The target is the probable chemoreceptor glutamine deamidase CheD from Notoacmeibacter, and the starting design is a 79-residue helical minibinder.

Target sequence: MTQMGLHKKIVGQGEYAVTKDLDMTLSAVLGSCVACCAFDPVRGLGGMNHILLPGKTGASVAEQRGYGAWLMEMMLNEMFKQGASHADIRLKLFGGARMFTSNCQPGEENIAFVRDFVRAERYQVVAEDLGGQKARRVNFQAVTGRAWVKAIDDTIIEQPVKPLPKPAATGDVDFF

Starting design: QTRREIIKELFSELDSKVENLFKEMDGDAETLKEFKKERNKLYEEFLKNPDENAEYAVENFLEQIFFELYELLEEENEQ

The two are predicted to dock like this:
Amino acid sequence: MTQMGLHKKIVGQGEYAVTKDLDMTLSAVLGSCVACCAFDPVRGLGGMNHILLPGKTGASVAEQRGYGAWLMEMMLNEMFKQGASHADIRLKLFGGARMFTSNCQPGEENIAFVRDFVRAERYQVVAEDLGGQKARRVNFQAVTGRAWVKAIDDTIIEQPVKPLPKPAATGDVDFF
Amino acid sequence: QTRREIIKELFSELDSKVENLFKEMDGDAETLKEFKKERNKLYEEFLKNPDENAEYAVENFLEQIFFELYELLEEENEQ
């Protein structure tokens, strides 16, 4: 039985955390931002970040992607310092909702960036729950790779969001 | 459409989301009143320099204050 909530750490926008603590749950509330939940099941550690676009008017595509890459690299490099291996890291991706009807679509831009990064850097994604219009809470037990996702505006809905087909047994996402 | 108009529309959408949140979570009127004070202060600050921030940055900040309110209401309902 999972002991969710013994140690809980909130990961805010533009932040990250990496842990080897089996009892640690990393948590984020996501609108348009994307959380990358990473874990190395061989070495028993993982991390979560909270990706957003840069805030200045007129930032170029290159500047936006550089900032996104930096956010990803901060977490991943800390995992490498703690002994993680690129080949063994697995990712779960959450967020990227369109909460507002503005012409700007930051959720879709965040999703596109993360997908491009993961593909270019050859990381294995084992689960995702991206897009839609509802904000999400994600709780991630970084050491085990288990994740729970709850929609905020419809908190009573128990309908599962089907994950992408997965090749590995450690890719499951639970909804609460 | 001007940035000022975009900011007004984003805040109108925020107001609707907050109204729905309070209905769904049975939030009390004093909490809503305090939130509206902070919302109005932020609104006026954005309108002083409407082009300073990218539209998505304004949107992200509105998401942040909405989530802070959600966390507060969750804590209140647990008591």
């Amino acid at each position: 039985m999972t002991q969710m909530g013994l140690h809980k750490k909130i990961v805010g926008q533009g932040e990250y955390a990496v842990t080897k603590d089996l009892d640690m749950t990393l948590s984020a509330v996501l609108g348009s931002c994307v959380a990358c939940c990473a874990f190395d099941p061989v070495r028993g550690l993982g991390g979560m970040n909270h990706i957003l676009l840069p805030g200045k008017t007129g930032a170029s595509v290159a500047e936006q992607r550089g900032y996104g890459a930096w956010l990803m690299e901060m977490m991943l490099n800390e995992m490498f310092k703690q002994g993680a291996s690129h080949a063994d890291i697995r990712l779960k991706l959450f967020g990227g909702a369109r909460m507002f009807t503005s012409n700007c679509q930051p959720g879709e831009e965040n999703i596109a960036f993360v997908r491009d990064f993961v593909r270019a850097e050859r990381y294995q994604v084992v689960a995702e729950d991206l897009g839609g219009q509802k904000a999400r809470r994600v709780n991630f037990q970084a050491v085990t790779g288990r994740a729970w996702v709850k929609a905020i505006d419809d908190t009573i809905i128990e309908q599962p969001v089907k994950p992408l087909p997965k090749p590995a047994a450690t890719g499951d996402v639970d909804f609460f | 459409q001007t940035r000022r108009e975009i900011i007004k529309e984003l805040f109108s959408e925020l107001d609707s989301k907050v109204e729905n949140l309070f209905k769904e979570m049975d939030g009390d009127a004093e909490t809503l009143k305090e939130f509206k004070k902070e919302r109005n202060k932020l609104y006026e600050e954005f309108l002083k320099n409407p082009d300073e921030n990218a539209e998505y940055a304004v949107e992200n900040f509105l998401e942040q204050i909405f989530f802070e309110l959600y966390e507060l209401l969750e804590e209140e309902n647990e008591q």

Binder helix 1 lies against target Met99, Phe100 and Thr101. Helix 3 runs from the target loops around Pro54 and Pro106, past Ser32, to Val29, Ile152 and Arg137. All structures and outcomes here are computed, and no binding has been measured. Each variant is built on the current lead, initially the starting design, and compared with it.

## Variant 1: N60L, E71L

Binder Asn60 hydrogen-bonds to target Ser32, and binder Glu71 forms a salt bridge with target Arg137. Replacing both with leucine makes for a better predicted binder, which becomes the current lead. Leu60 meets target Leu52 and Pro106, Leu71 meets Val29, and binder Glu55 gains contacts with Ser102 and Asn103. Burying nonpolar surface probably outweighs the lost polar bonds, though neither substitution is tested alone.

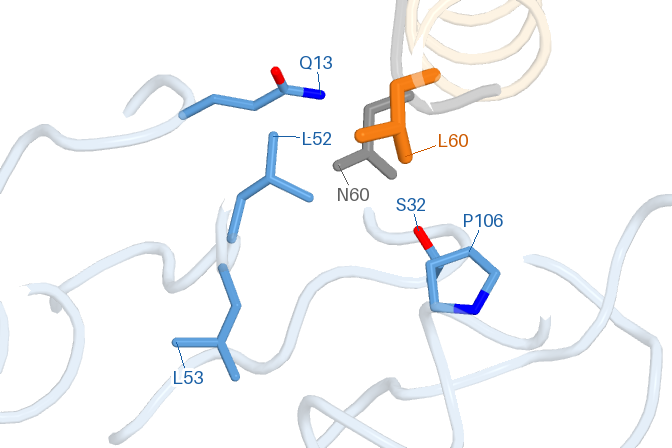
N60L near target Ser32, Leu52 and Pro106, with the old side chain gray, the new one orange and target residues blue. Here and below, any dashes link polar atoms that lie close in one sampled model; some don't hold up in repeat predictions, and the text doesn't count them.

## Variant 2: N20A, F67I

Binder Asn20 grazes target residues 153–156, while binder Phe67 nestles among Val29, Leu30, Gly31, Met99, Ala135 and Ile152. The substitutions loosen the modelled grip. Ala20 has no stable partner and Ile67 retains only Val29, suggesting that isoleucine cannot fill the ring's site.

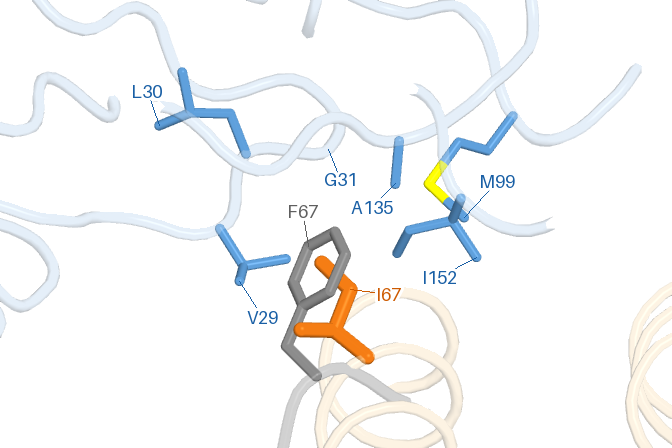
F67I near target Val29, Gly31, Met99 and Ile152.

## Variant 3: A54G, Y70E, L71F

Binder Ala54 brushes target Thr57, Tyr70 rests on target Val29 and Ile152, and Leu71 also touches Val29. Predicted binding moves sharply downward. The binder shifts, Gly54 loses contact, Glu70 pairs with target Arg137, and Phe71 only skims Ile10. The salt bridge apparently cannot repay the lost hydrophobic cover, and glycine may also weaken the helix.

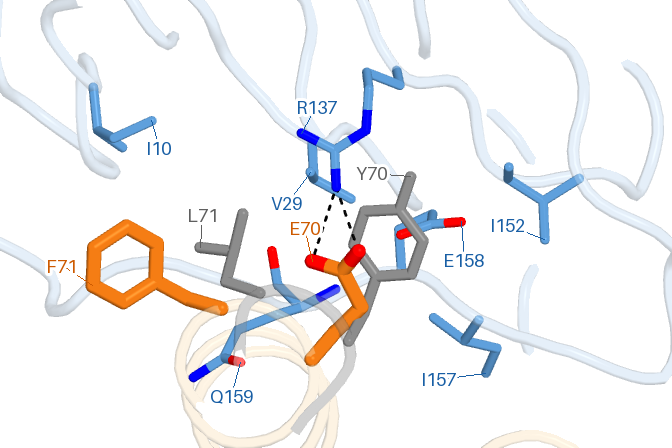
Y70E and L71F near target Ile10, Val29, Arg137 and Ile152.

## Variant 4: L60A, Y70F

Binder Leu60 contacts target Leu52 and Pro106, and Tyr70 spans target Val29 and Ile152. With both trimmed, expected affinity goes down steeply. Ala60 keeps only Leu52 and Phe70 only Ile152, while binder Leu71 loses Val29. Thinner packing at two sites is a plausible cause.

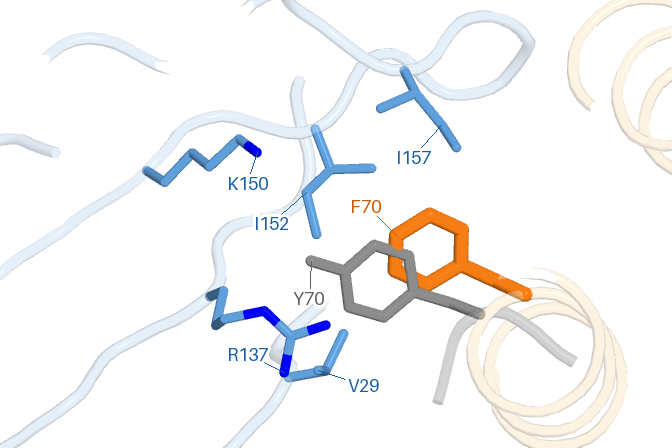
Y70F near target Val29, Arg137 and Ile152.

## Variant 5: E13Q

Binder Glu13 lies against target Phe100 and Thr101, hydrogen-bonding to the latter's backbone and side chain. Glutamine makes for a better binder in the model and is carried forward. It keeps the packing and the backbone bond, while binder Glu55 and Gln64 gain hydrogen bonds to target Asn103 and Gln13, respectively. A neutral amide may be cheaper to bury beside Phe100 than a carboxylate.

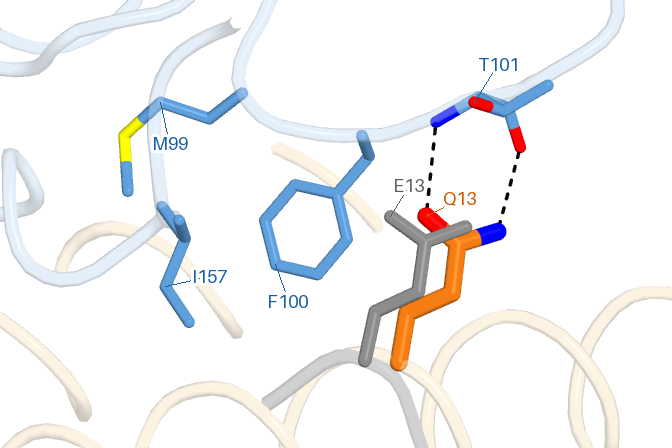
E13Q near target Met99, Phe100 and Thr101.

## Variant 6: Y56D

Binder Tyr56 covers target Pro54, Gly55 and Cys104. Aspartate greatly loosens the predicted grip. It keeps Gly55 and Cys104 but loses Pro54, and the binder repositions. A short, charged side chain seems a poor substitute for a broad ring against these loops.

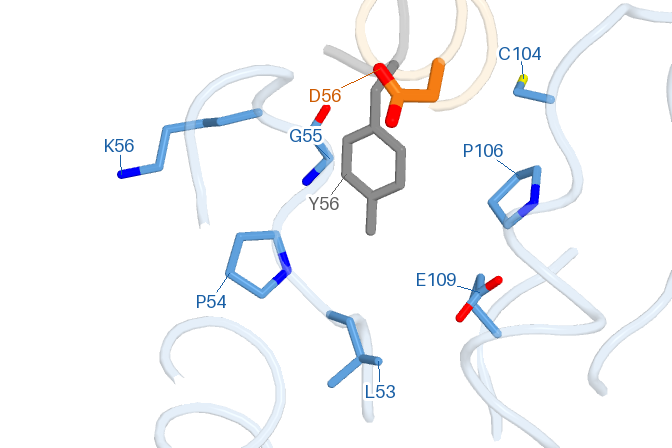
Y56D near target Pro54, Gly55 and Cys104.

## Variant 7: L10W, L14V, N20Y

Binder Leu10 rests on target Phe100, Leu14 lightly touches it, and Asn20 has no stable partner. Computed binding moves far downward. The binder shifts, placing Trp10 against target Ser102, Val14 against Phe100 and Tyr20 against Thr155, while binder Lys17 loses its packing with Met99. Tryptophan may be too bulky beside Phe100, although its effect is not isolated.

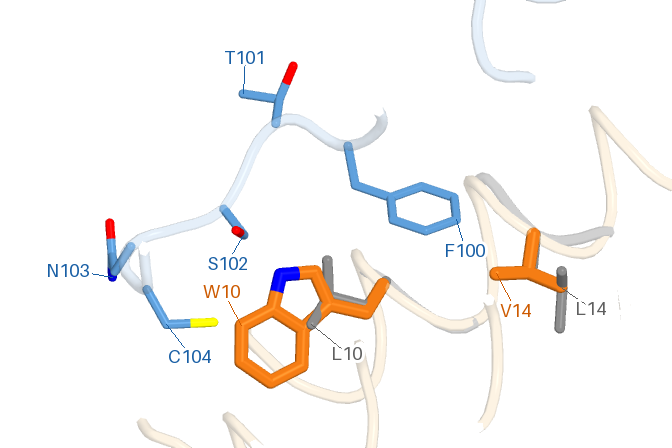
L10W and L14V near target Phe100 and Ser102, with the old binder laid onto the new pose.

## Variant 8: E24K, V58A, E59I

Binder Glu24 touches target Thr155, Val58 has no lasting target contact, and Glu59 meets Phe100 and Pro106 while hydrogen-bonding to Ser102. Predicted affinity goes up, and all three substitutions enter the current lead. Lys24 forms a salt bridge and a backbone hydrogen bond with target Asp153, Ile59 leans on Pro106, and Ala58 stays clear of the target. A positive charge beside an acidic loop and a nonpolar group beside proline could both contribute.

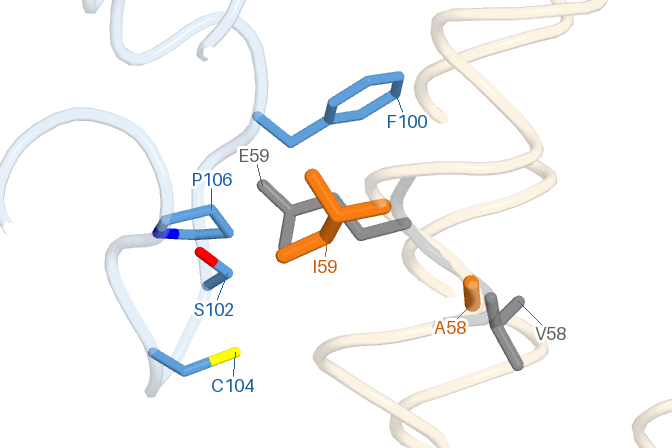
E59I and V58A, shown with target Phe100, Ser102 and Pro106.

## Variant 9: E63L

Binder Glu63 sits among target Gly31, Ser32, Met99 and Phe100, hydrogen-bonding to the backbone and side chain of Ser32. Leucine makes for a far worse predicted binder. No reliable placement emerges, so its contacts cannot be read. Leucine cannot accept hydrogen bonds, which suggests that those with Ser32 anchor the complex.

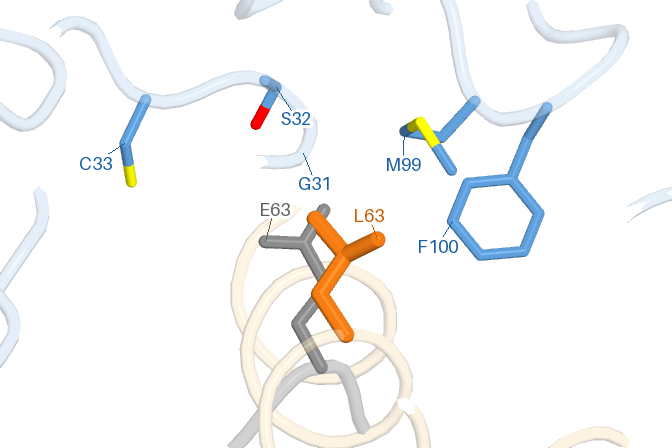
E63L near target Gly31, Ser32, Met99 and Phe100.

## Variant 10: L14R

Binder Leu14 lies against target Phe100. Arginine markedly loosens the modelled grip. It still touches Phe100, so the contacts do not explain the result, but partly burying a charge may be costly.

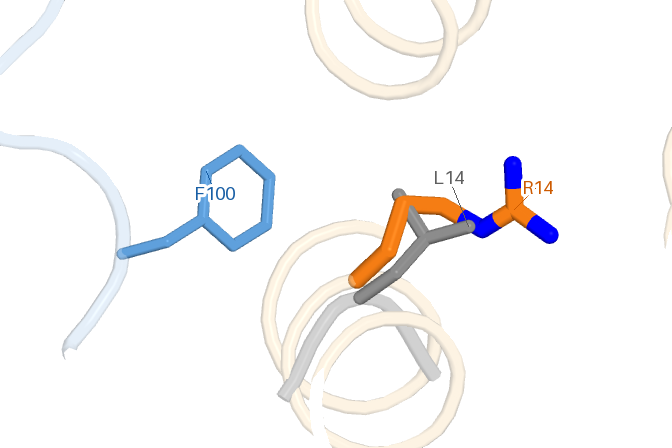
L14R beside target Phe100.

## Variant 11: K17T, N53W

Binder Lys17 lies along target Met99 and Phe100, hydrogen-bonds to the Met99 backbone and forms a salt bridge with Asp154. Binder Asn53 bonds to the target Lys56 backbone and touches Thr57. Predicted binding moves strongly downward. Thr17 merely grazes target Asp153, and Trp53 finds no stable partner. Threonine probably lacks the necessary reach and charge, and tryptophan does not replace the amide's bond.

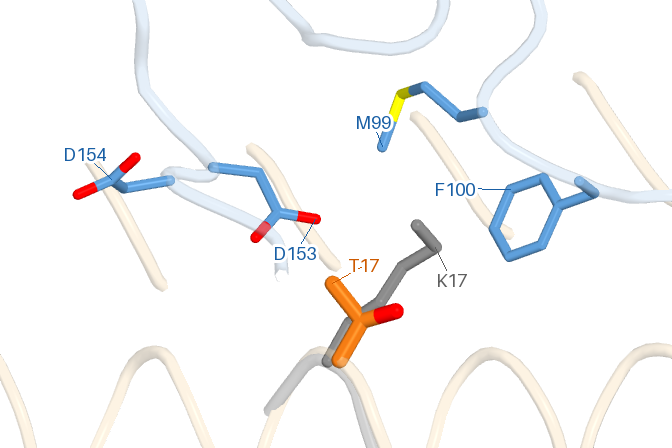
K17T near target Met99, Phe100, Asp153 and Asp154.

## Variant 12: E55R, Y56F, Q64F

Binder Glu55 bonds to the target Asn103 backbone and touches Cys104, while Gln64 brushes target Gln13. Binder Tyr56 bonds to the target Leu53 backbone and covers Pro54, Gly55, Cys104 and Pro106. Expected affinity goes down substantially. Arg55 keeps only Cys104, Phe56 trades Leu53 and Pro54 for Glu109, and Phe64 makes no lasting contact. The two lost backbone hydrogen bonds may account for the decline.

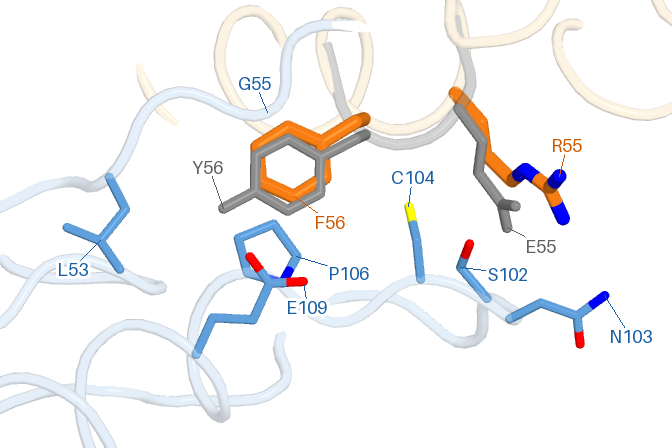
Y56F and E55R near target Leu53, Asn103, Cys104 and Glu109.

## Variant 13: E55Q, F67P

Binder Glu55 engages target Asn103 and Cys104, and Phe67 fills the site between target Val29, Met99 and Ile152. The substitutions make for a much worse computed binder. Gln55 disengages, Pro67 retains only Val29, and binder Leu10 and Tyr56 also lose contacts. Proline likely both underfills the site and distorts helix 3.

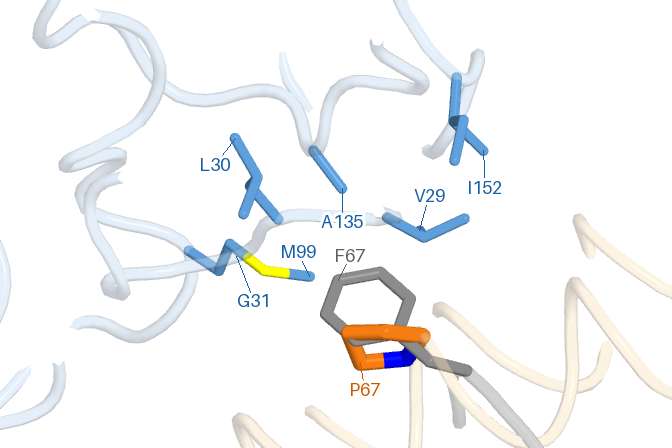
F67P near target Val29, Met99, Ala135 and Ile152.

## Variant 14: K24Y, E63W, E74F

Binder Lys24 pairs with target Asp153, Glu63 bonds to Ser32, and Glu74 pairs with Arg137. With all three made aromatic, the predicted grip is severely loosened. The model cannot place the binder with confidence. Losing Glu63 may be sufficient, as in E63L, but both salt bridges are also forfeited.

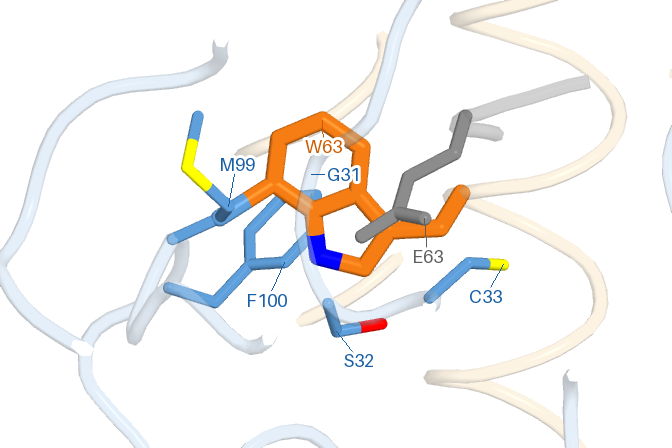
E63W near target Gly31, Ser32, Met99 and Phe100.

## Variant 15: Q13V, K24Y, I59T

Binder Gln13 touches target Phe100 and bonds to the Thr101 backbone, Lys24 pairs with Asp153, and Ile59 contacts Pro106. Modelled binding moves far downward. Val13 keeps only Phe100, Tyr24 turns to target Gln159, and binder Lys17 loses its bond to Met99. Thr59 keeps Pro106 and adds a bond to Ser102, apparently too little to offset the polar contacts lost along helix 1.

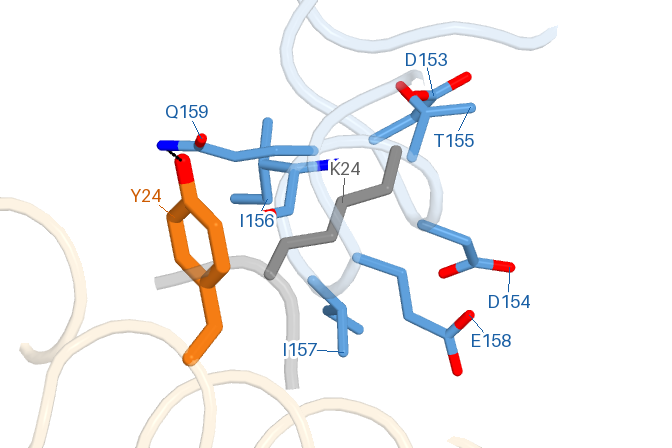
K24Y near target Asp153, Asp154 and Gln159.

## Variant 16: N20P, Y56R

In the current lead, binder Asn20 bonds to the target Asp154 backbone, and Tyr56 bonds to Leu53 while covering the neighboring loops. Predicted affinity goes down. Pro20 loses contact and may disturb helix 1. Arg56 keeps target Cys104 and gains a salt bridge with Glu109, which seemingly does not make up for the losses.

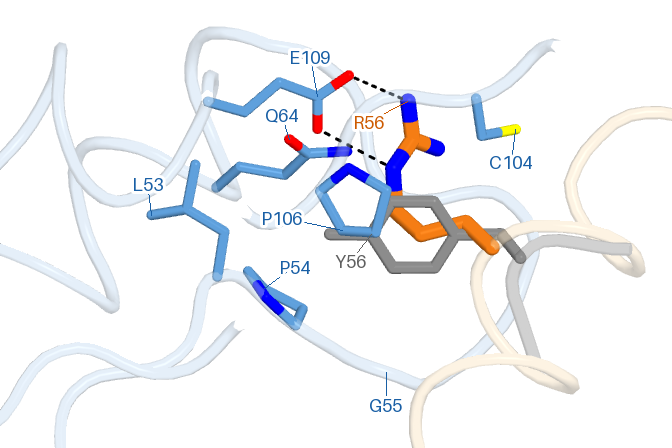
Y56R near target Leu53, Pro54, Cys104 and Glu109.

## Variant 17: E55N

Binder Glu55 bonds to the target Asn103 backbone and touches Cys104. Asparagine makes for a worse predicted binder. It only skims target Ser102 and Cys104, and binder Asn53 loses Thr57. Since glutamine and arginine also lack the Asn103 bond, the carboxylate may matter as well as length.

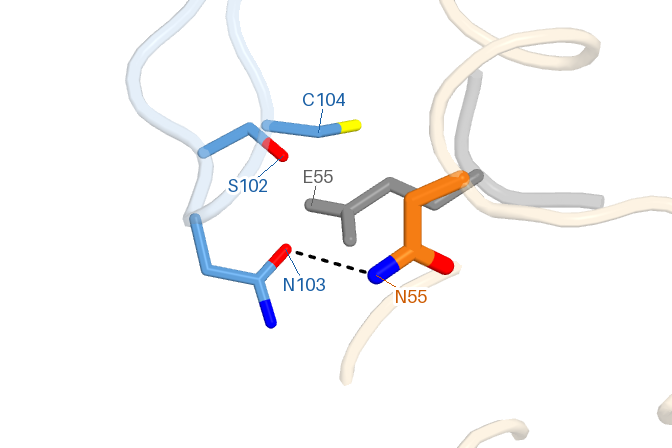
E55N near target Ser102, Asn103 and Cys104.

## What the predictions favor

The best design overall is variant 8, carrying E13Q, E24K, V58A, E59I, N60L and E71L. It is predicted to bind far better than the starting design, with a confidently modelled interface.

Final design: QTRREIIKELFSQLDSKVENLFKKMDGDAETLKEFKKERNKLYEEFLKNPDENAEYAAILFLEQIFFELYLLLEEENEQ

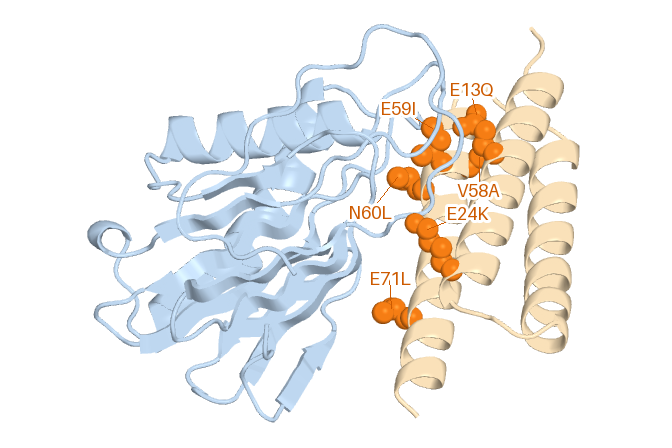
The final complex, with the target pale blue, the binder pale orange and side chains that differ from the start as orange spheres.

On binder helix 3, the predictions favor glutamate at 63 for target Ser32, tyrosine at 56 for the Leu53–Gly55 loop, and glutamate at 55 for Asn103. Each has single-substitution support. Evidence from combined substitutions favors Phe67, Tyr70 and Leu71 over the target's hydrophobic Val29 patch, and Ile59 and Leu60 against Pro106. Binder Glu74 retains its salt bridge with Arg137.

On helix 1, the predictions favor leucines at 10 and 14 and a neutral glutamine at 13 around target Phe100, with lysines at 17 and 24 facing Asp154 and Asp153.

They disfavor shrinking the aromatic contacts, putting charge at 14 or 56, placing proline within the helices, and exchanging hydrogen-bonding anchors for hydrophobic bulk.